# Mutating a minibinder against TonB

Target, the energy transducer TonB from Dokdonella sp. (possibly a single domain): MANALARVLWVLALVAPSQAMGCEVLEKLPHPGTFKRVCPNFPCPPMYPRTAVRERLEGNVVLRVRVAADGSVLGASILKASAHSVLDEAAVQYVRASHFPVYTPPGSSAPACYLVRVPIAFRFEGSVDKS

Starting binder, 72 residues: SKIKLIFIMPDENGNEIELQPVLEKDEDGKNVIYKLRRLDLNEEIELDENDPSVKEAKAYAKDVVDEELGDQ

Structure prediction before any mutation:
Amino acid sequence: MANALARVLWVLALVAPSQAMGCEVLEKLPHPGTFKRVCPNFPCPPMYPRTAVRERLEGNVVLRVRVAADGSVLGASILKASAHSVLDEAAVQYVRASHFPVYTPPGSSAPACYLVRVPIAFRFEGSVDKS
Amino acid sequence: SKIKLIFIMPDENGNEIELQPVLEKDEDGKNVIYKLRRLDLNEEIELDENDPSVKEAKAYAKDVVDEELGDQ
């Protein structure tokens, strides 16, 4: 009986505040229409790696992207990896080559860095399963 | 059914979109046209063919996706 209560107490009430790294965590990109990628008119998808195409690998990657005040990428970390590191690397390479929108916090006259989640899925059309 | 590549990713507003690269031949069958399709809206996205990244993506899709998937 006491062990079950101790396990429940181990589940801390995790308050997930904004990151304490000096960059604000945003739930959405800050400005519509200012996000630029390698393709100038629209976000291009990543290139599906050759080995992943040949072996028909699929997966979901969730990245946390740190965006500089000027919209360049300072870093990208994997929050949720796919089953295939080649897809994870492709997703990271893609966001590091991207240019993100500039963010000016409310009440500030200057742009600031931010953190944002970027989910990327690699799929084949006609797949009935998300392996 | 045939296998084609699909990406799910955020757009410029952070909304999740579903993208499919497509290779098509023009009416003469001489030129390959590279397009991006938004599957969530059943719309096509116009690309700047002079952009180096678009040229690279087209060359990659032509050499890899057509050969590996056998569907274009």
């Amino acid at each position: 009986m006491a062990n079950a209560l101790a396990r429940v107490l181990w589940v801390l009430a995790l308050v997930a505040p904004s990151q304490a790294m000096g960059c604000e965590v945003l739930e959405k990109l800050p400005h519509p229409g200012t996000f630029k990628r390698v393709c100038p008119n629209f976000p291009c998808p990543p290139m599906y790696p050759r080995t992943a195409v040949r072996e028909r690998l699929e997966g979901n990657v969730v990245l946390r992207v740190r965006v500089a005040a000027d919209g360049s990428v300072l870093g990208a970390s994997i929050l949720k990896a796919s089953a295939h590191s080649v897809l994870d690397e492709a997703a990271v390479q893609y966001v590091r080559a991207s240019h993100f929108p500039v963010y000016t916090p409310p009440g500030s006259s200057a742009p600031a860095c931010y953190l944002v989640r970027v989910p990327i899925a690699f799929r084949f059309e006609g797949s009935v399963d998300k392996s | 059914s045939k296998i084609k590549l699909i990406f799910i990713m955020p757009d410029e507003n952070g909304n999740e979109i579903e993208l499919q690269p497509v290779l098509e031949k023009d009416e003469d069958g001489k030129n390959v046209i590279y397009k991006l399709r938004r599957l969530d809206l059943n719309e096509e996205i116009e690309l700047d063919e002079n952009d180096p990244s678009v040229k690279e993506a087209k060359a990659y899709a032509k050499d890899v996706v057509d050969e590996e998937l056998g569907d274009q």

The binder's first strand paired with the target strand around A121 to E125. Its sheet also met the target's proline-rich loop around P45, and its helix lay against target M47 to V53. Nothing was measured in the lab: every structure and outcome was a computed prediction. Each step mutated the best binder so far, called the reference.

## The sheet and the helix

Step 1 made F7S and Q20A in the binder's sheet. F7 had rested against target P45, P46, Y48 and F122, and Q20 had hydrogen-bonded to target E125. Predicted affinity decreased. No reliable pose emerged, but serine probably left the hydrophobic pocket underfilled.

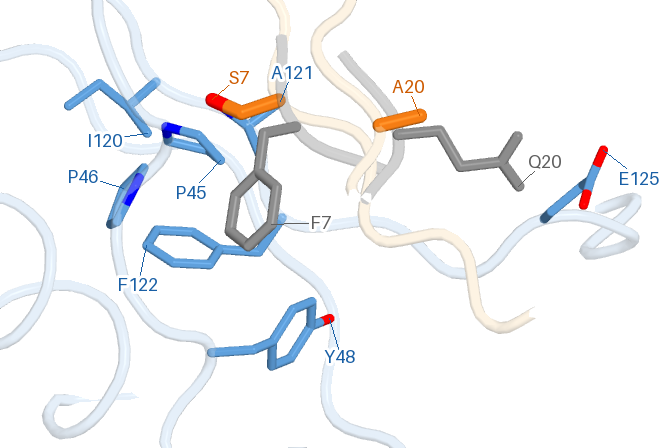
F7S and Q20A overlaid on the earlier pose near target P45, Y48, F122 and E125, with old side chains gray, new ones orange and target residues blue. Dashes in these pictures mark polar contacts in a single prediction; the text counts only contacts that most of the models share.

Step 2 combined D51S and Y60L. Loop residue D51 had touched target P40, while helix residue Y60 had contacted target M47, Y48 and R50, hydrogen-bonding to the backbone of the latter two. The modelled binder fell far short of the reference. Its placement was uncertain, though leucine could not have made tyrosine's side-chain hydrogen bonds.

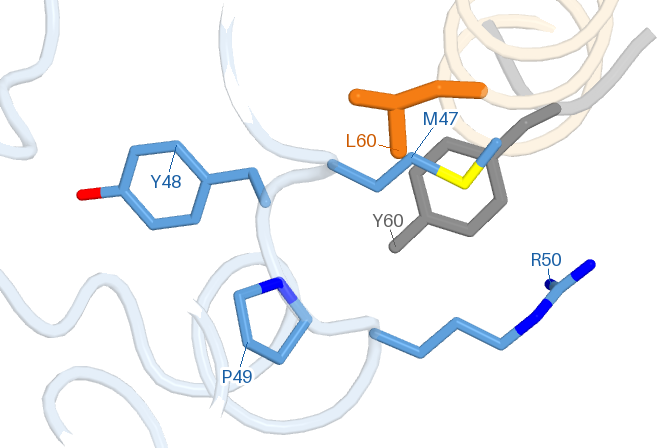
Y60L overlaid on the earlier pose beside target M47, Y48 and R50.

Step 3 introduced F7Y, L19Y and Q20H. F7 had occupied its pocket, L19 had touched target P45, and Q20 had bonded to target E125. Calculations indicated that the set disfavored complex formation. No dependable pose resulted; the tyrosines may have crowded the target loop.

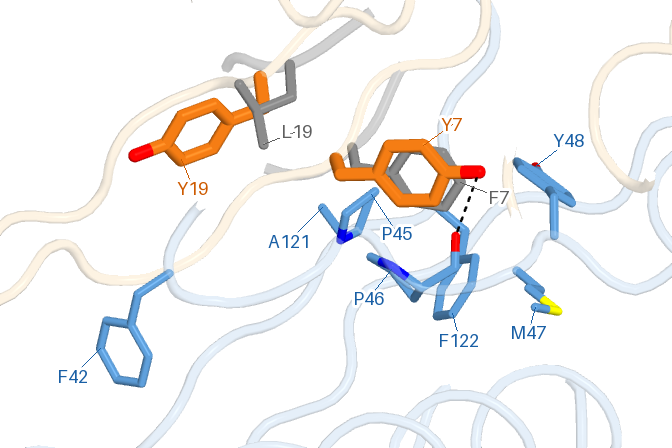
F7Y and L19Y near target F42, P45 and Y48.

Step 4 made N13D in a loop and E68Y and L69F in the helix. N13 had touched target P32, E68 target V53, and L69 nothing steadily. Predicted binding improved greatly, and this became the reference. D13 met target H31, Y68 lay against target V53 and R54, and F69 had no steady partner. Y68's ring plausibly covered the target helix better, although its share was not isolated.

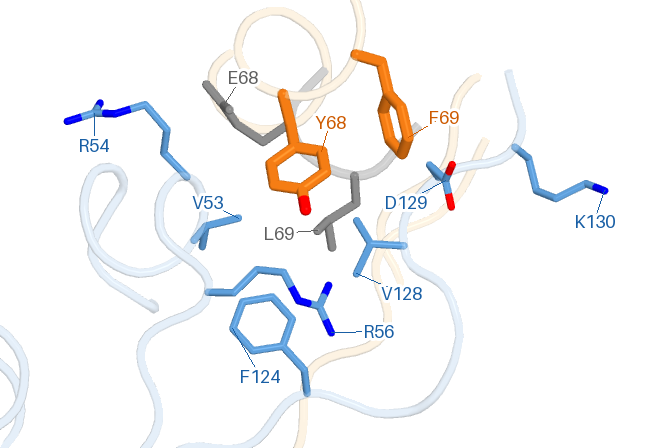
E68Y and L69F near target V53, R54 and V128.

Step 5 paired F7V, in the pocket, with D51L, where aspartate now hydrogen-bonded to target N41. The computed binding outlook was strongly negative. The pose was unresolved, but valine probably filled too little space, and leucine lacked a polar group for that bond.

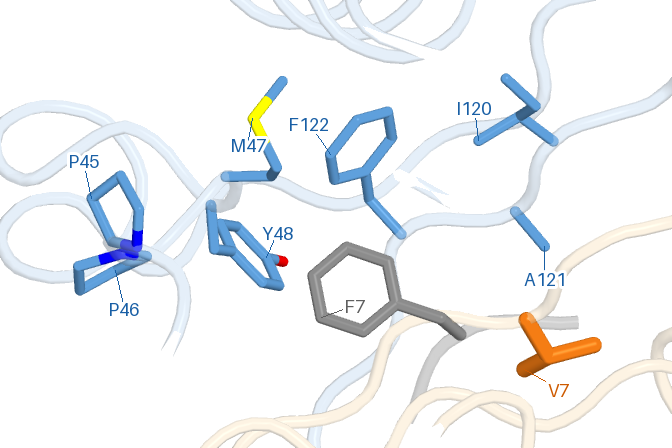
F7V among target P45, P46, Y48 and F122.

Step 6 made N31G and D63E. Loop residue N31 had no lasting target contact, and helix residue D63 had only grazed target R50. As modelled, the pair enhanced binding, and both were kept. E63 formed a salt bridge with target R50, probably through its longer reach, while G31 remained without a partner.

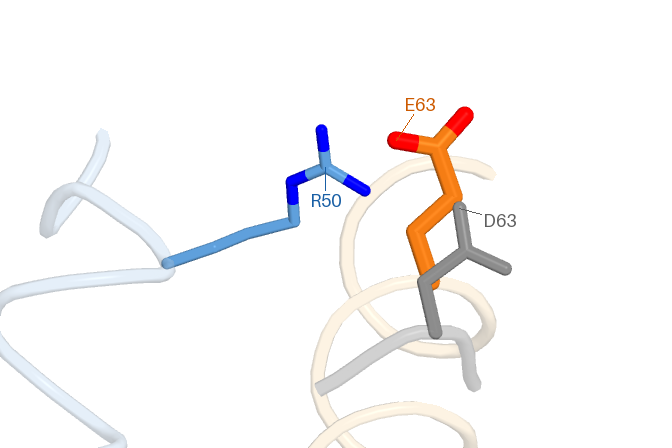
D63E beside target R50.

## The paired strand and surrounding loops

Step 7 introduced P10V and E12K. P10 had contacted target V118 and P119 and made a backbone hydrogen bond to target R37; E12 had touched target F35. Predicted affinity dropped sharply. No trustworthy pose emerged. Losing proline's rigidity, or placing lysine near the target's arginine, may have mattered.

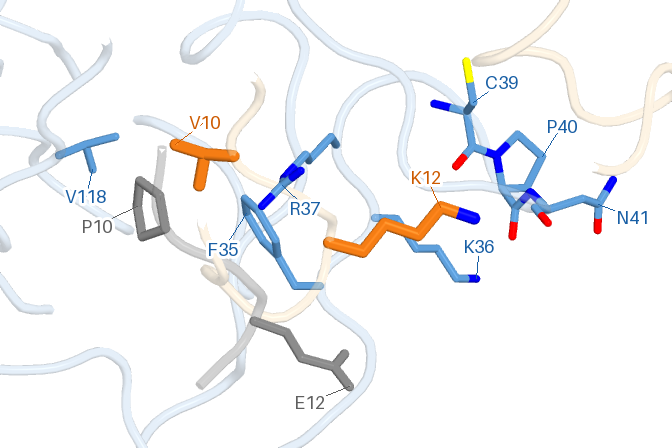
P10V and E12K overlaid on the earlier pose near target F35, R37 and V118.

Step 8 made K2R, I6L and P10M along the first strand. K2 had no steady partner, I6 had contacted target R123, F124 and E125, and P10 target R37, V118 and P119. The variant was predicted to underperform the reference. R2 paired with the backbone of target D129, but L6 kept only target R123, and M10 gained target L29 while losing the R37 bond. A poorer strand fit perhaps outweighed the gains.

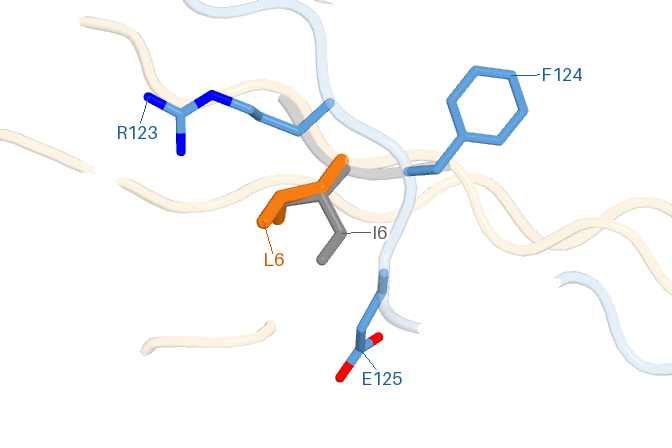
I6L beside target R123, F124 and E125.

Step 9 lengthened two loop acids with D51E and D71E. D51 had bonded to target N41, and D71 had no stable contact. Calculations indicated that complex formation was disfavored. E51 kept the bond and E71 stayed free, so these contacts did not explain the decline.

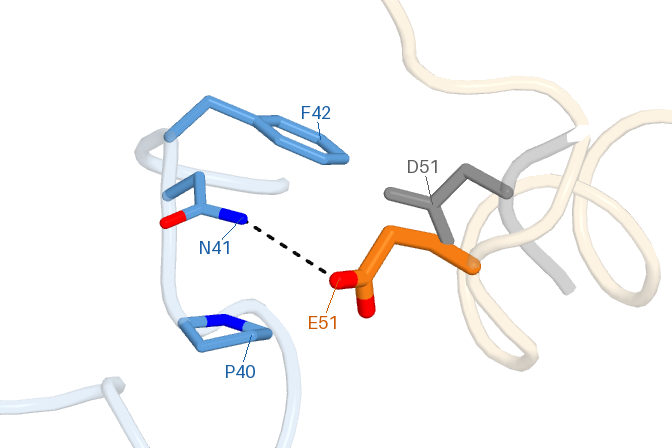
D51E near target P40, N41 and F42.

Step 10 combined F7T, in the pocket, with E12K, at the contact with target F35. Predicted binding worsened greatly. T7 retained target P45 and P46 but lost Y48 and F122, and K12 only brushed target F35 and R37. Threonine seemed too short to span the pocket, though the charge reversal may also have contributed.

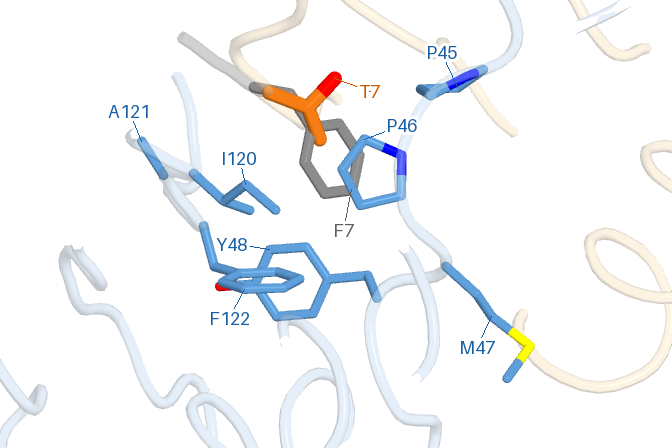
F7T among target P45, P46, Y48 and F122.

Step 11 made K2E and L36M. K2 had lacked a steady contact, while third-strand L36 had rested on target F42 and P45. The modelled outlook for binding was much poorer. E2 found no partner, and M36 kept only target P45. Branched leucine may have fitted this loop better than flexible methionine.

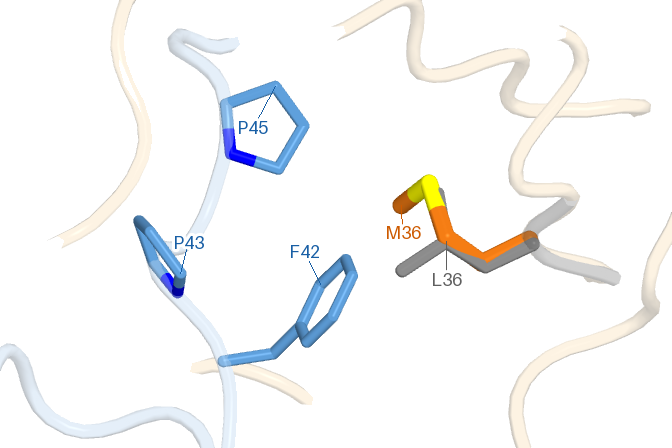
L36M near target F42, P43 and P45.

Step 12 introduced I8Y and I45T. I8 had engaged target A121 through backbone pairing and packing, and loop residue I45 had touched target P43. In the model, the pair severely impaired binding. With no reliable pose, crowding by tyrosine and lost hydrophobic surface at threonine remained only possibilities.

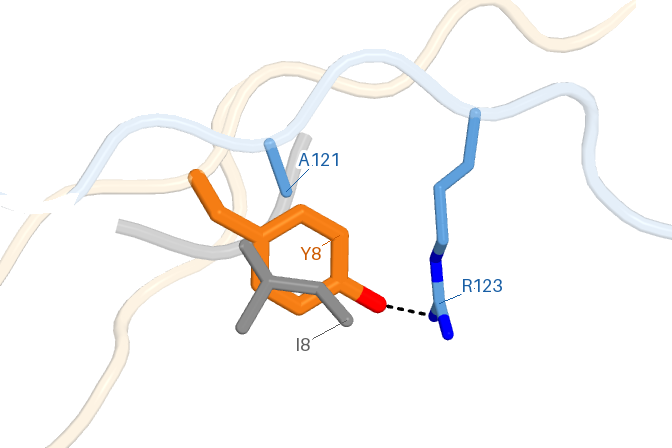
I8Y beside target A121 and R123.

Step 13 paired K4N with D51E. K4 had paired with target E125, and D51 had bonded to target N41. Computed affinity fell steeply. N4 kept its contacts, but E51 lost its partner, and binder P10 lost its bond to target R37. Removing a positive charge beside the target's glutamate may have added to the cost.

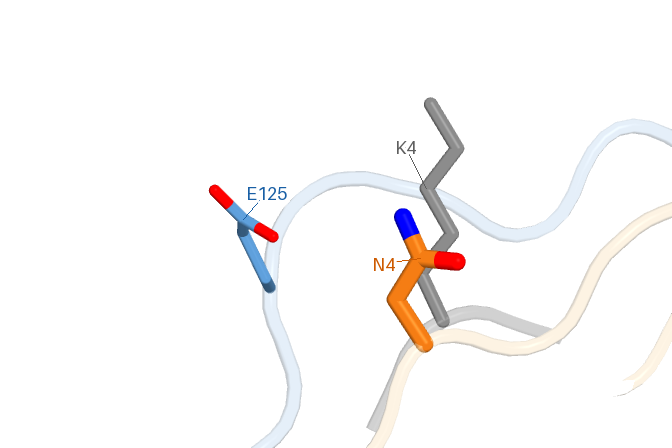
K4N beside target E125.

Step 14 made Y34F in the third strand and V54L in the helix. Y34 had skimmed target P45, and V54 had contacted target F42. The variant was expected to bind less well than the reference. F34 had no steady contact, L54 still met target F42, and binder P10 lost target P119. The contacts offered no clear cause.

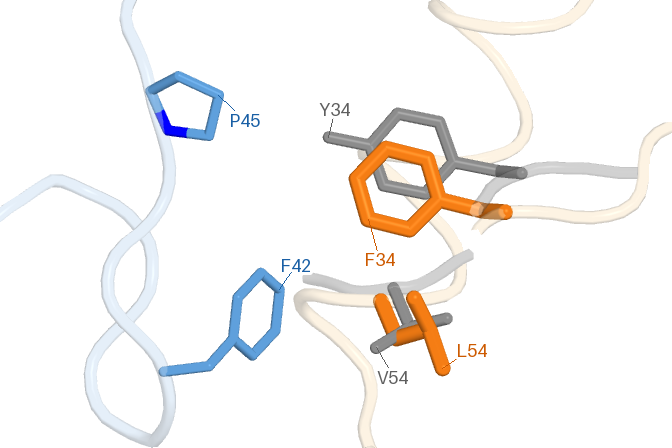
V54L and Y34F near target F42 and P45.

## The strand ends and the hydrophobic face

Step 15 combined K2E with P21Q. K2 had no regular partner, and second-strand P21 had rested on target P45. Calculations indicated that the pair favored complex formation, and it became the reference. E2 lay against target V128 and paired with its backbone, binder S1 bonded to target D129 and K130, and Q21 only grazed target P45. Longer strand pairing probably helped, but K2E had not produced it in step 11, so it seemed to depend on the accompanying mutation.

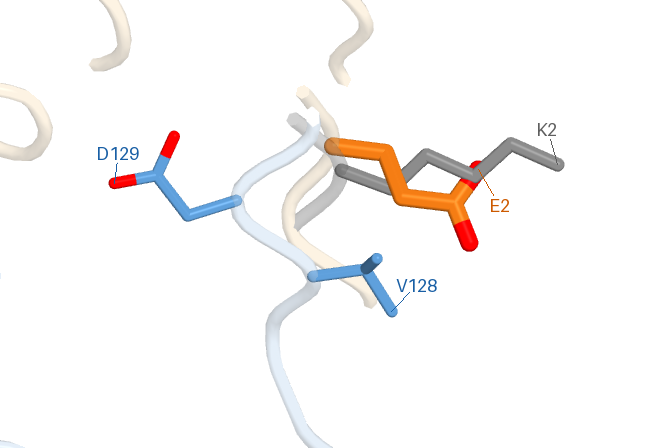
K2E beside target V128 and D129.

Step 16 made M9F, Y60L and V64L. M9 had contacted target R37, P45 and Y94; Y60 target M47 and Y48; and V64 target R50 and V53. Predicted binding became far worse. F9 met target F35 instead, and L60 lost the hydrogen bond to target Y48, although L64 added target M47. The losses on both strand and helix probably outweighed that addition.

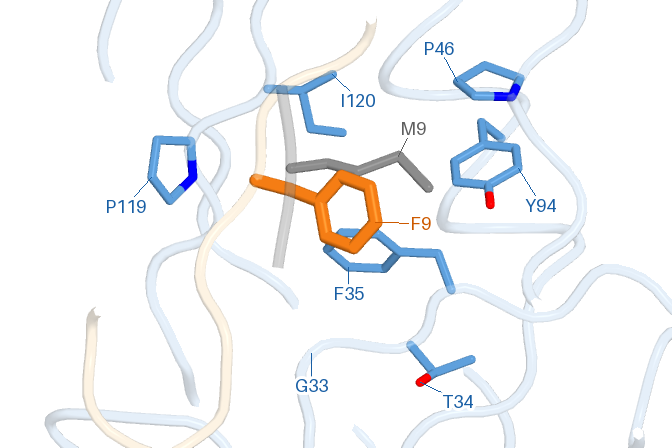
M9F near target F35, P46 and Y94.

Step 17 introduced M9N and E67D. M9 had touched target R37, P45 and Y94, and helix residue E67 had formed salt bridges with target R50 and R54. The predicted binding outlook was strongly unfavorable. N9 also shifted to target F35, and D67 kept its salt bridge only with target R54. Methionine's slender, nonpolar chain and glutamate's reach apparently suited these sites better.

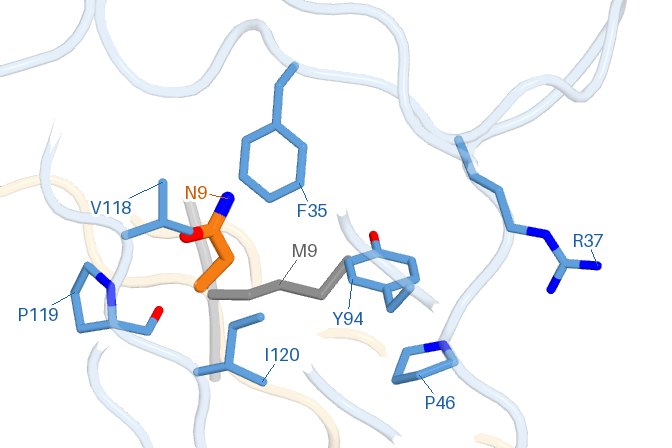
M9N near target F35, R37 and Y94.

Step 18 made D11N and L36S. D11 had lightly brushed target L29, F35 and R37, and L36 had covered target F42 and P45. Modelled binding was greatly impaired. Neither new residue held a contact, and binder S1 and E2 lost their hydrogen bonds to the target. Serine was probably too small and polar to replace leucine.

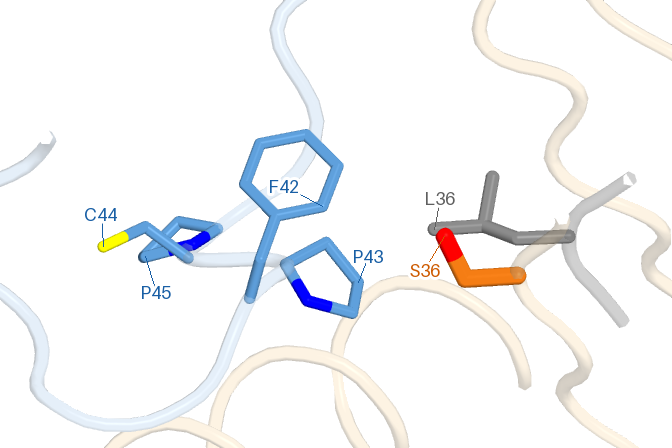
L36S near target F42 and P45.

Step 19 combined F7L, L47E and E63K. F7 had filled its pocket, loop residue L47 had touched target F42, and E63 had bridged to target R50. Predicted affinity decreased greatly. The pose was uncertain, and each change was a plausible cause: a lost ring, an acid against a hydrophobic residue, and lysine facing arginine.

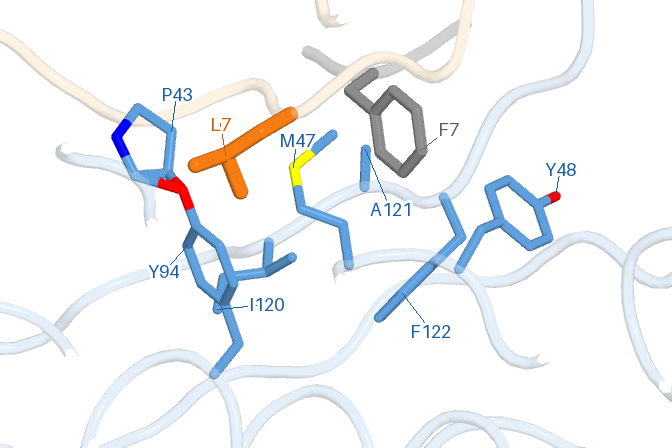
F7L near target Y48, Y94 and F122.

## The whole interface

The best design came from step 15 and was predicted to bind far better than the start. It carried K2E, N13D, P21Q, N31G, D63E, E68Y and L69F.

Final binder: SEIKLIFIMPDEDGNEIELQQVLEKDEDGKGVIYKLRRLDLNEEIELDENDPSVKEAKAYAKEVVDEYFGDQ

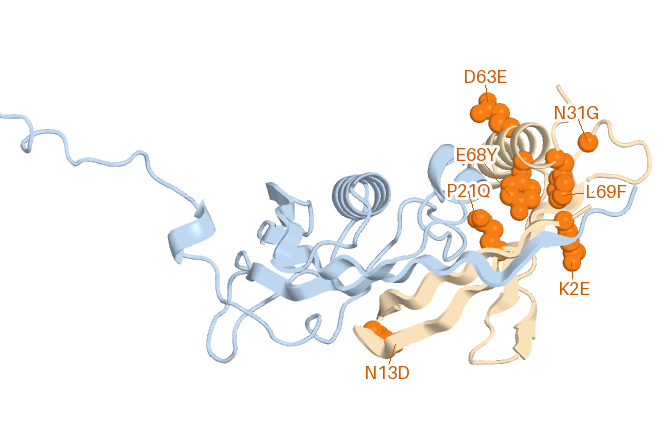
The final complex, with the target pale blue, the binder pale orange and side chains that differ from the start as orange spheres.

Because mutations always came in groups, preferences at single positions remained inferences. The predictions favored a long binder strand paired with target A121 to V128, with lysine at 4, isoleucines at 6 and 8, and proline at 10, followed by an acid at 12 near target R37. They favored closely fitting hydrophobic side chains against the target's proline-rich loop: phenylalanine at 7, methionine at 9 and leucine at 36, with aspartate at 51 bonding to target N41.

On the binder's helix, they favored tyrosine at 60 to bond to the backbone of target Y48, glutamates at 63 and 67 for target R50 and R54, and aromatic residues at 68 and 69, which ended up against target V53 and V128 respectively. They argued against replacing binder F7, M9, P10, L36 or Y60, even with similar residues, and against lysine at 12 or 63, near the target's arginines.